Student: How can a nanobody grip the Staphylococcus aureus transcriptional regulator Rot at a site where charged side chains, which favor water, mingle with nonpolar ones?

The target is: MHKLAHTSFGIVGMFVNTCIVAKYVIINWEMFSMKKVNNDTVFGILQLETLLGDINSIFSEIESEYKMSREEILILLTLWQKGSMTLKEMDRFVEVKPYKRTRTYNNLVELEWIYKERPVDDERTVIIHFNEKLQQEKVELLNFISDAIASRATAMQNSLNAIIAV

The starting nanobody is: QVQLQESGGGLVQPGGSLRLSCAASGSTLSIFEPGWYRQTPGNQRELVATITSKGRINYADSLKGRFTISRENAENTVYLQMNSLKPEDTAIYYCKYLFEDGPRTVSSYWGQGTQVTVSS

The predicted pose of the binder on its target:
Amino acid sequence: MHKLAHTSFGIVGMFVNTCIVAKYVIINWEMFSMKKVNNDTVFGILQLETLLGDINSIFSEIESEYKMSREEILILLTLWQKGSMTLKEMDRFVEVKPYKRTRTYNNLVELEWIYKERPVDDERTVIIHFNEKLQQEKVELLNFISDAIASRATAMQNSLNAIIAV
Amino acid sequence: QVQLQESGGGLVQPGGSLRLSCAASGSTLSIFEPGWYRQTPGNQRELVATITSKGRINYADSLKGRFTISRENAENTVYLQMNSLKPEDTAIYYCKYLFEDGPRTVSSYWGQGTQVTVSS
Repeated sequence: MHKLAHTSFGIVGMFVNTCIVAKYVIINWEMFSMKKVNNDTVFGILQLETLLGDINSIFSEIESEYKMSREEILILLTLWQKGSMTLKEMDRFVEVKPYKRTRTYNNLVELEWIYKERPVDDERTVIIHFNEKLQQEKVELLNFISDAIASRATAMQNSLNAIIAV
Repeated sequence: QVQLQESGGGLVQPGGSLRLSCAASGSTLSIFEPGWYRQTPGNQRELVATITSKGRINYADSLKGRFTISRENAENTVYLQMNSLKPEDTAIYYCKYLFEDGPRTVSSYWGQGTQVTVSS
């Protein structure tokens, strides 16, 4: 059984996991617990930034390969998890600054990832849908993301272990 | 202007069948994805079935095997065959049509609804 829970660590959940996995060679390290508040504590705190860097590098890799912003990627993931919704409803899940909101959704339309629905009896409502013609491309993107996470799994686990030990 | 007319609702005993129809008039050439939805009091409309122009069908999971959607292109009409009806199928049934309205954009229209009641 893998102690690396990289598939169970969503971005939202990584900071709430406080479980410390005991290591087989911990006998000498139990004596280190008597020396709290030292260089290991500062190192552990600094690992927050290292973990964030690894997370950001995952998104940077996706952004480069697929020519999408982080917000666009998150919008697609949210649509796949929760289904079609209005633009107003999507604002609850993915924050997009007002000055780039139109460009963000238009780029997803231009890439053919989504289409828009306009109810004729409510012109203020726009519903966004995943374009089902891109089902194979969706599978490829999800596999790409999984691979990007996997390539960083050990580093992220080490950072998380140091953070939890603080 | 597009008008949608549902018909075929009514009262039926448990285990019975009904066939709903929804005819579109006012002429739009490209029907993208017609479908059926239903609503019980106090709840939001829920998906029953949709069918694309290529014939791909999507059903709500709980209704697979009992309900069948079909379409008649010559008459711009979509049908919902409902078999083995249960009291929990009692609802107002709405048709919804999606029409192509530009690049990557559709417009949607709702019918006024038809009541289906399943009771002894």

Tutor: It must replace the water it displaces with suitable polar partners and close packing. All structures and binding effects here are computed, not measured. Numbering runs sequentially along each chain, without an antibody scheme.

Student: What do the binder mutations Phe32→Leu and Ser108→Pro do?

Tutor: Phe32, in CDR1, rests against Rot's Tyr115. Ser108, in CDR3, hydrogen-bonds to Rot's Glu117 and pairs backbones with Arg118 and Val120. Predicted binding is much weaker, with no reliable pose. Proline lacks a backbone NH and may break that pairing, though either mutation could be responsible.

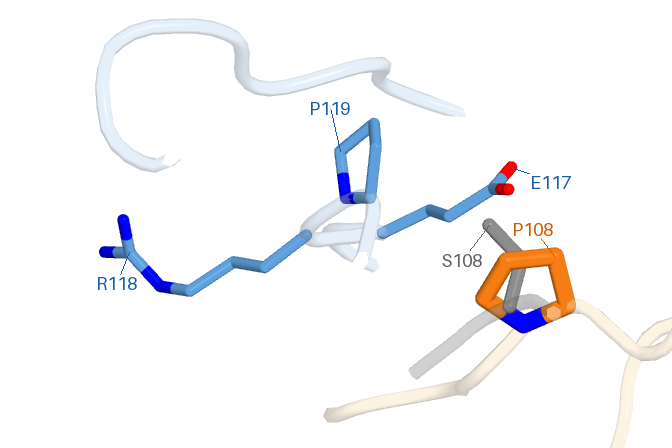
Ser108→Pro near Rot's Glu117, Arg118 and Pro119, with the old side chain gray, the new orange and target residues blue. Dashes in these pictures mark polar contacts in a single prediction; the text counts only contacts that most of the models share.

Student: What about Arg104→Ser with Thr105→Asp in CDR3?

Tutor: Arg104 touches Rot's Val109 and Tyr115, salt-bridges Glu112 and pairs backbones with Lys116; Thr105 meets Rot's Arg118. Computed binding goes down sharply. No dependable pose emerges, but losing arginine's reach and charge may contribute.

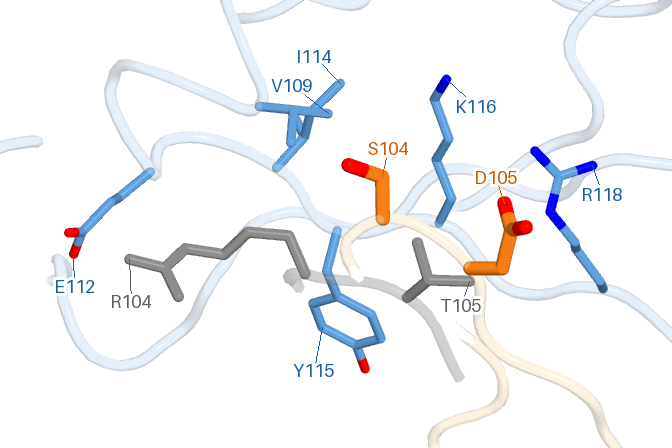
Arg104→Ser and Thr105→Asp, overlaid on the earlier pose near Rot's Glu112 and Arg118.

Student: And Arg104→Trp alone?

Tutor: Replacing that same arginine, this candidate is predicted to bind more weakly. Its placement is uncertain, but tryptophan cannot keep the salt bridge to Rot's Glu112.

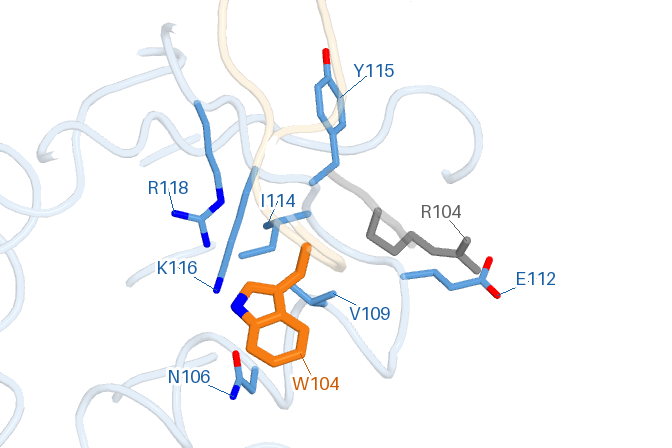
Arg104→Trp, overlaid on the earlier pose near Rot's Val109, Glu112 and Tyr115.

Student: What happens with Ser108→Trp?

Tutor: This replaces the serine bonded to Rot's Glu117. The candidate is expected to be a much weaker binder and has no convincing pose. A bulky ring may not fit beside the paired backbones.

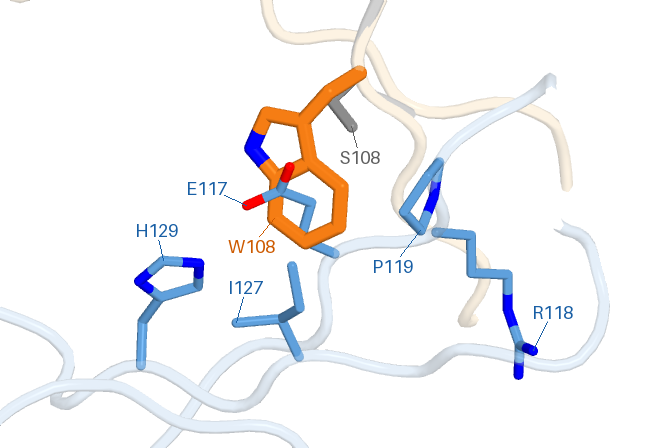
Ser108→Trp, overlaid on the earlier pose near Rot's Glu117 and Pro119.

Student: How about Leu98→Ile with Thr105→Gly?

Tutor: These CDR3 residues lie against Rot's Glu117 and Arg118, respectively. Predicted binding is far weaker, and the pose is unresolved. Glycine may loosen the loop, or isoleucine's branching may fit poorly.

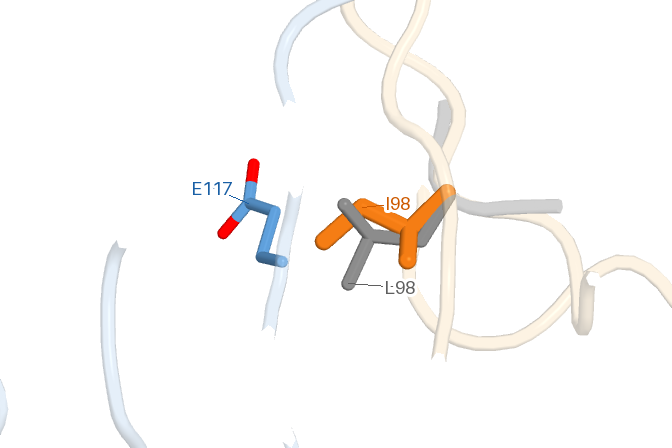
Leu98→Ile beside Rot's Glu117.

Student: And Arg104→Tyr?

Tutor: Again the arginine paired with Rot's Glu112 is replaced. Computed binding goes down steeply, without a trustworthy pose. Arginine's contacts seem hard to replace in this starting loop.

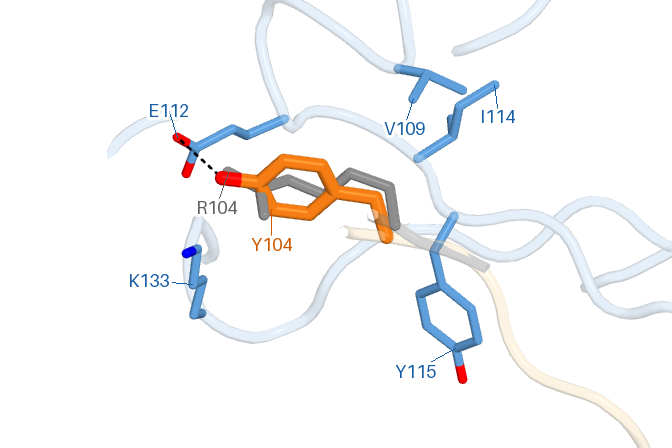
Arg104→Tyr near Rot's Val109, Glu112 and Tyr115.

Student: What do Glu33→Lys and Ser107→Ile do?

Tutor: Glu33, in CDR1, only grazes Rot's Tyr115, while Ser107, in CDR3, brushes Arg118 and Val120. Predicted binding is stronger, making this the current lead. Lys33 hydrogen-bonds to Rot's Tyr115 and salt-bridges Glu132, and Ile107 settles against Val120. Both charge matching and nonpolar contact plausibly help, though their shares are unknown.

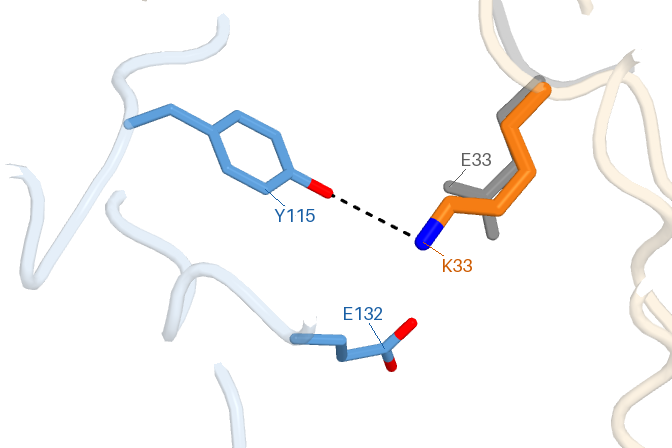
Glu33→Lys beside Rot's Tyr115 and Glu132.

Student: From that lead, what about Phe32→Ile with Tyr109→Phe?

Tutor: Phe32 contacts Rot's Tyr115, and Tyr109, in CDR3, contacts Val120. The candidate is predicted to bind much more weakly, with no reliable placement. Losing the ring at 32, the hydroxyl at 109 or both could matter.

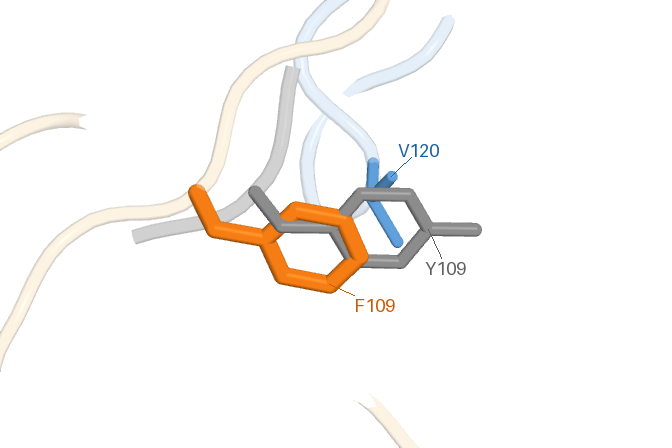
Tyr109→Phe beside Rot's Val120.

Student: And Ile107→Thr with Tyr109→Trp?

Tutor: Both existing residues lean on Rot's Val120. Computed binding goes down. Trp109 keeps that contact, but Thr107 only skims it, suggesting lost nonpolar packing, although tryptophan may contribute too.

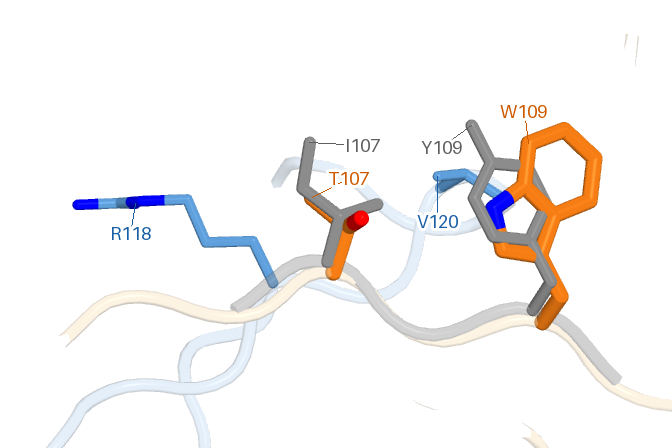
Ile107→Thr and Tyr109→Trp near Rot's Arg118 and Val120.

Student: What does Thr105→Tyr do?

Tutor: Thr105 sits against Rot's Arg118. Predicted binding is weaker. Tyrosine keeps that contact and reaches Rot's Lys116, so the contacts don't explain the decline.

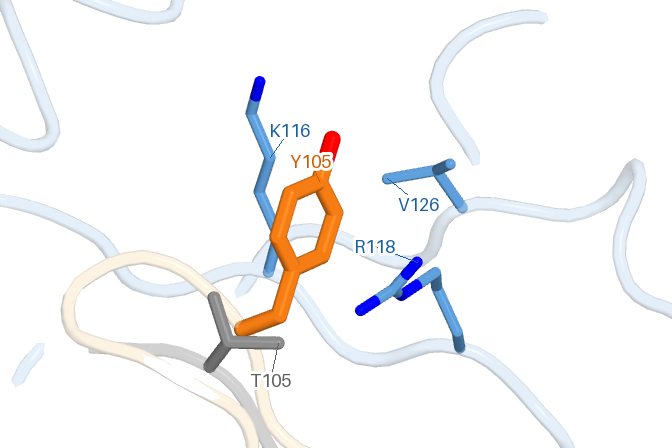
Thr105→Tyr near Rot's Lys116, Arg118 and Val126.

Student: And Phe32→Val?

Tutor: The phenylalanine ring meets Rot's Tyr115. This candidate is expected to be a weaker binder. Valine makes no lasting target contact, probably because it is too short.

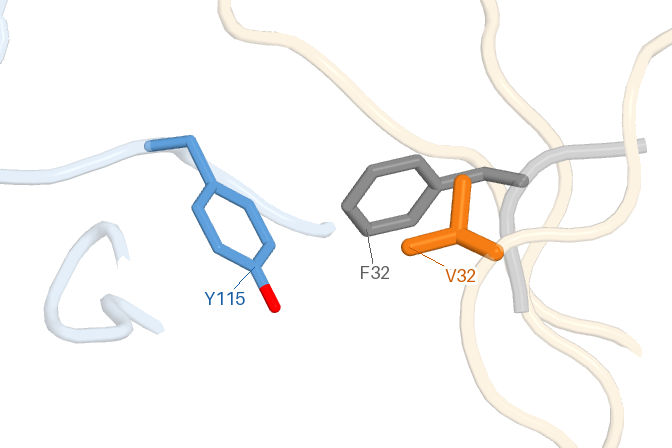
Phe32→Val beside Rot's Tyr115.

Student: What about Arg104→Trp and Thr105→Tyr together?

Tutor: Arg104 engages Rot's Val109, Glu112, Tyr115 and Lys116, and Thr105 touches Arg118. The candidate is predicted to bind more tightly and becomes the current lead. Trp104 lies against Rot's helix at Asn106 and Val109. Tyr105 hydrogen-bonds to Rot's Lys116 and contacts Arg118 and Val126. Elsewhere, binder Lys33 and Leu98 gain packing against Rot's Tyr115, and binder Arg56 against Lys133. Each mutation alone lowers predicted binding, though tryptophan's result comes from the starting design. Together, the rings may let the loop settle differently.

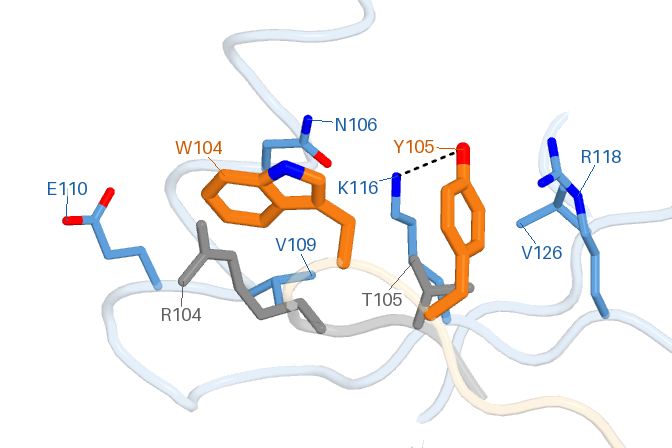
Arg104→Trp and Thr105→Tyr near Rot's Asn106, Val109 and Lys116, with the old binder overlaid on the new pose.

Student: How do Asn58→Tyr and Tyr109→Val fare?

Tutor: Asn58, in CDR2, lightly touches Rot's Glu132, and Tyr109 rests on Val120. Predicted binding is much weaker. Binder Val109 keeps its contact, but Tyr58 finds no steady partner, and Lys33 and Leu98 lose their packing against Rot's Tyr115. Either mutation might shift the wider interface.

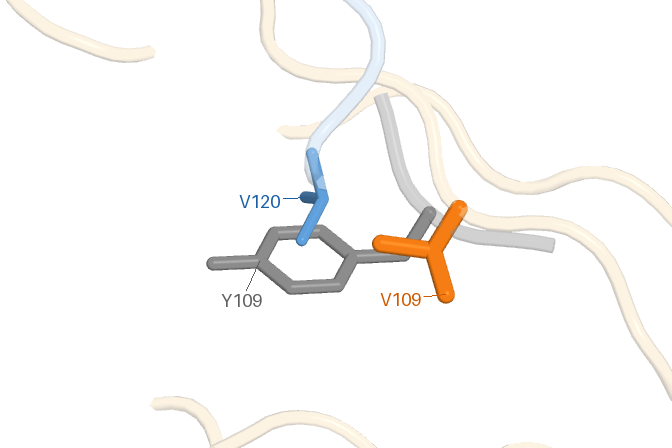
Tyr109→Val beside Rot's Val120.

Student: And Lys33→His with Pro103→Arg?

Tutor: Lys33 bonds to Rot's Tyr115 and Glu132, while Pro103, in CDR3, grazes Rot's Val109. Computed binding goes down. His33 still touches Tyr115 but loses the hydrogen bond and salt bridge. Arg103 pairs with Rot's Glu110, and binder Arg56 bonds to the Glu132 backbone. These gains apparently cannot offset losing lysine's bonds or proline's stiffness.

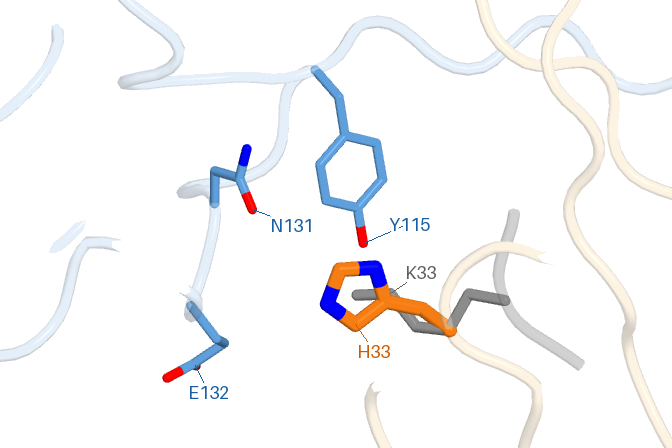
Lys33→His near Rot's Tyr115 and Glu132.

Student: What about Pro34→Val in CDR1?

Tutor: Pro34 has no persistent contact with Rot. Computed binding goes up, and this becomes the current lead. Valine has none either, and binder Lys33 loses its packing against Rot's Tyr115, so the contacts offer no explanation. An effect on the nanobody's own fold is possible.

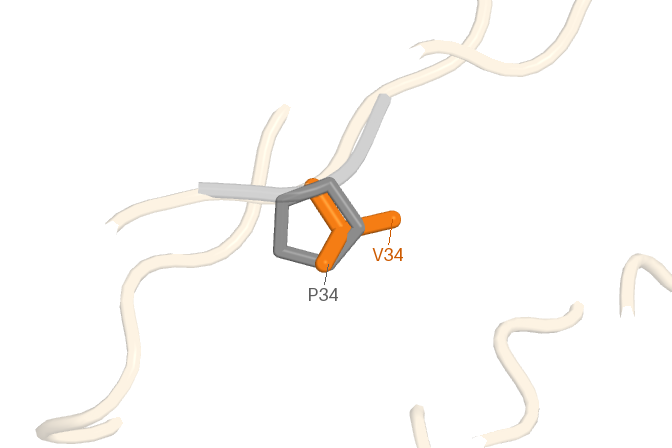
Pro34→Val, with no target residue close enough to draw.

Student: And Arg56→Gln in CDR2?

Tutor: Arg56 lies along Rot's Glu132 and Lys133. Predicted binding is about the same, so the current lead keeps arginine. Gln56 hydrogen-bonds to those residues' backbones, and binder Lys33 gains a salt bridge to Glu132, perhaps an even trade for arginine's packing.

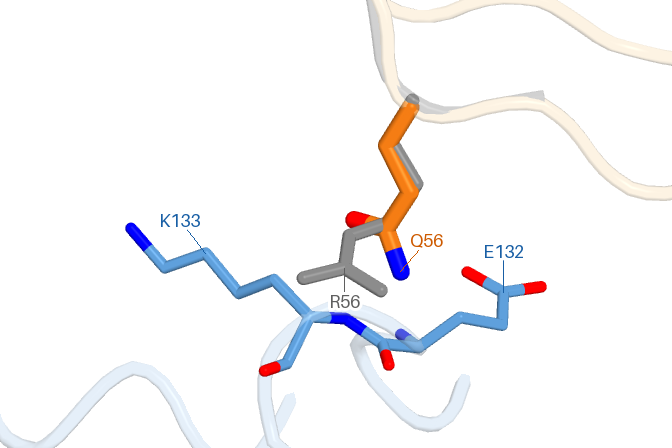
Arg56→Gln beside Rot's Glu132 and Lys133.

Student: What does Tyr105→Thr do?

Tutor: Tyr105 spans Rot's Lys116, Arg118 and Val126. The candidate is predicted to bind far more weakly and has no dependable pose. Threonine is favored over tyrosine beside Arg104, so the ring's value appears to depend on Trp104.

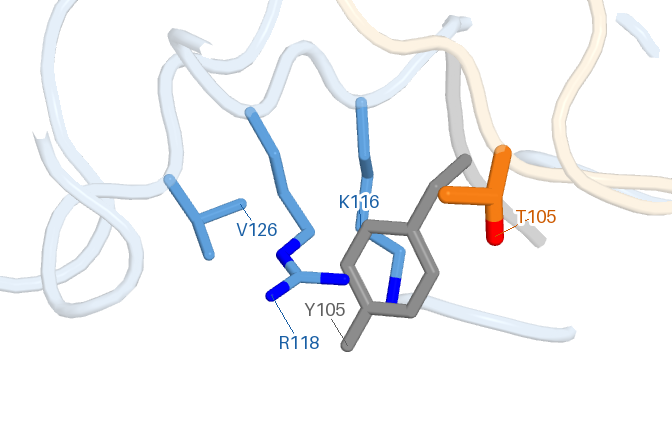
Tyr105→Thr, overlaid on the earlier pose near Rot's Lys116, Arg118 and Val126.

Student: Which candidate comes out best overall?

Tutor: The one carrying Glu33→Lys, Pro34→Val, Arg104→Trp, Thr105→Tyr and Ser107→Ile. Its modelled interface is confident, and its predicted binding is much stronger than the starting design's.

Its sequence is: QVQLQESGGGLVQPGGSLRLSCAASGSTLSIFKVGWYRQTPGNQRELVATITSKGRINYADSLKGRFTISRENAENTVYLQMNSLKPEDTAIYYCKYLFEDGPWYVISYWGQGTQVTVSS

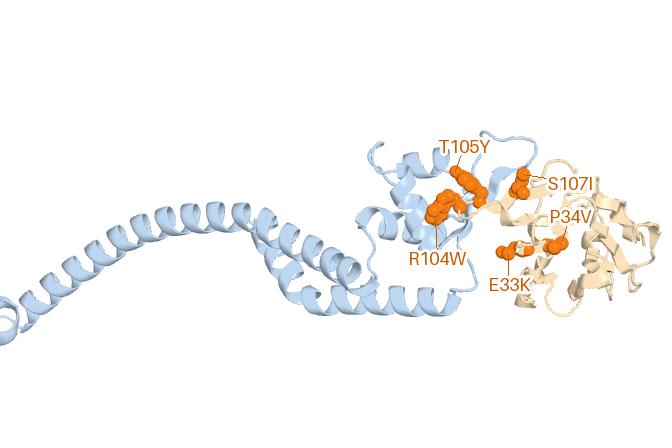
The final complex, with Rot pale blue, the binder pale orange and side chains that differ from the start as orange spheres.

Student: So what does this target want from a binder?

Tutor: The predictions favor a CDR3 that runs along Rot's strand, with Val106 and a small Ser108 pairing backbones with Rot's Lys116, Arg118 and Val120. On one side, they favor aromatic Trp104 and Tyr105 as a pair. On the other, Ile107 and Tyr109 cover Rot's nonpolar Val120.

In CDR1, they favor Phe32's ring and Lys33's hydrogen bond at Rot's Tyr115, with valine over proline at 34. Polar partners complete the modelled interface: binder Lys96 with Rot's Glu117, Asp101 with Arg118, and Asn58 with Glu132. Binder position 56 accepts arginine or glutamine.

The predictions argue against shrinking binder residue 32, placing bulk or probably proline at 108, and separating the aromatic pair. Extra contacts alone are no assurance of stronger predicted binding.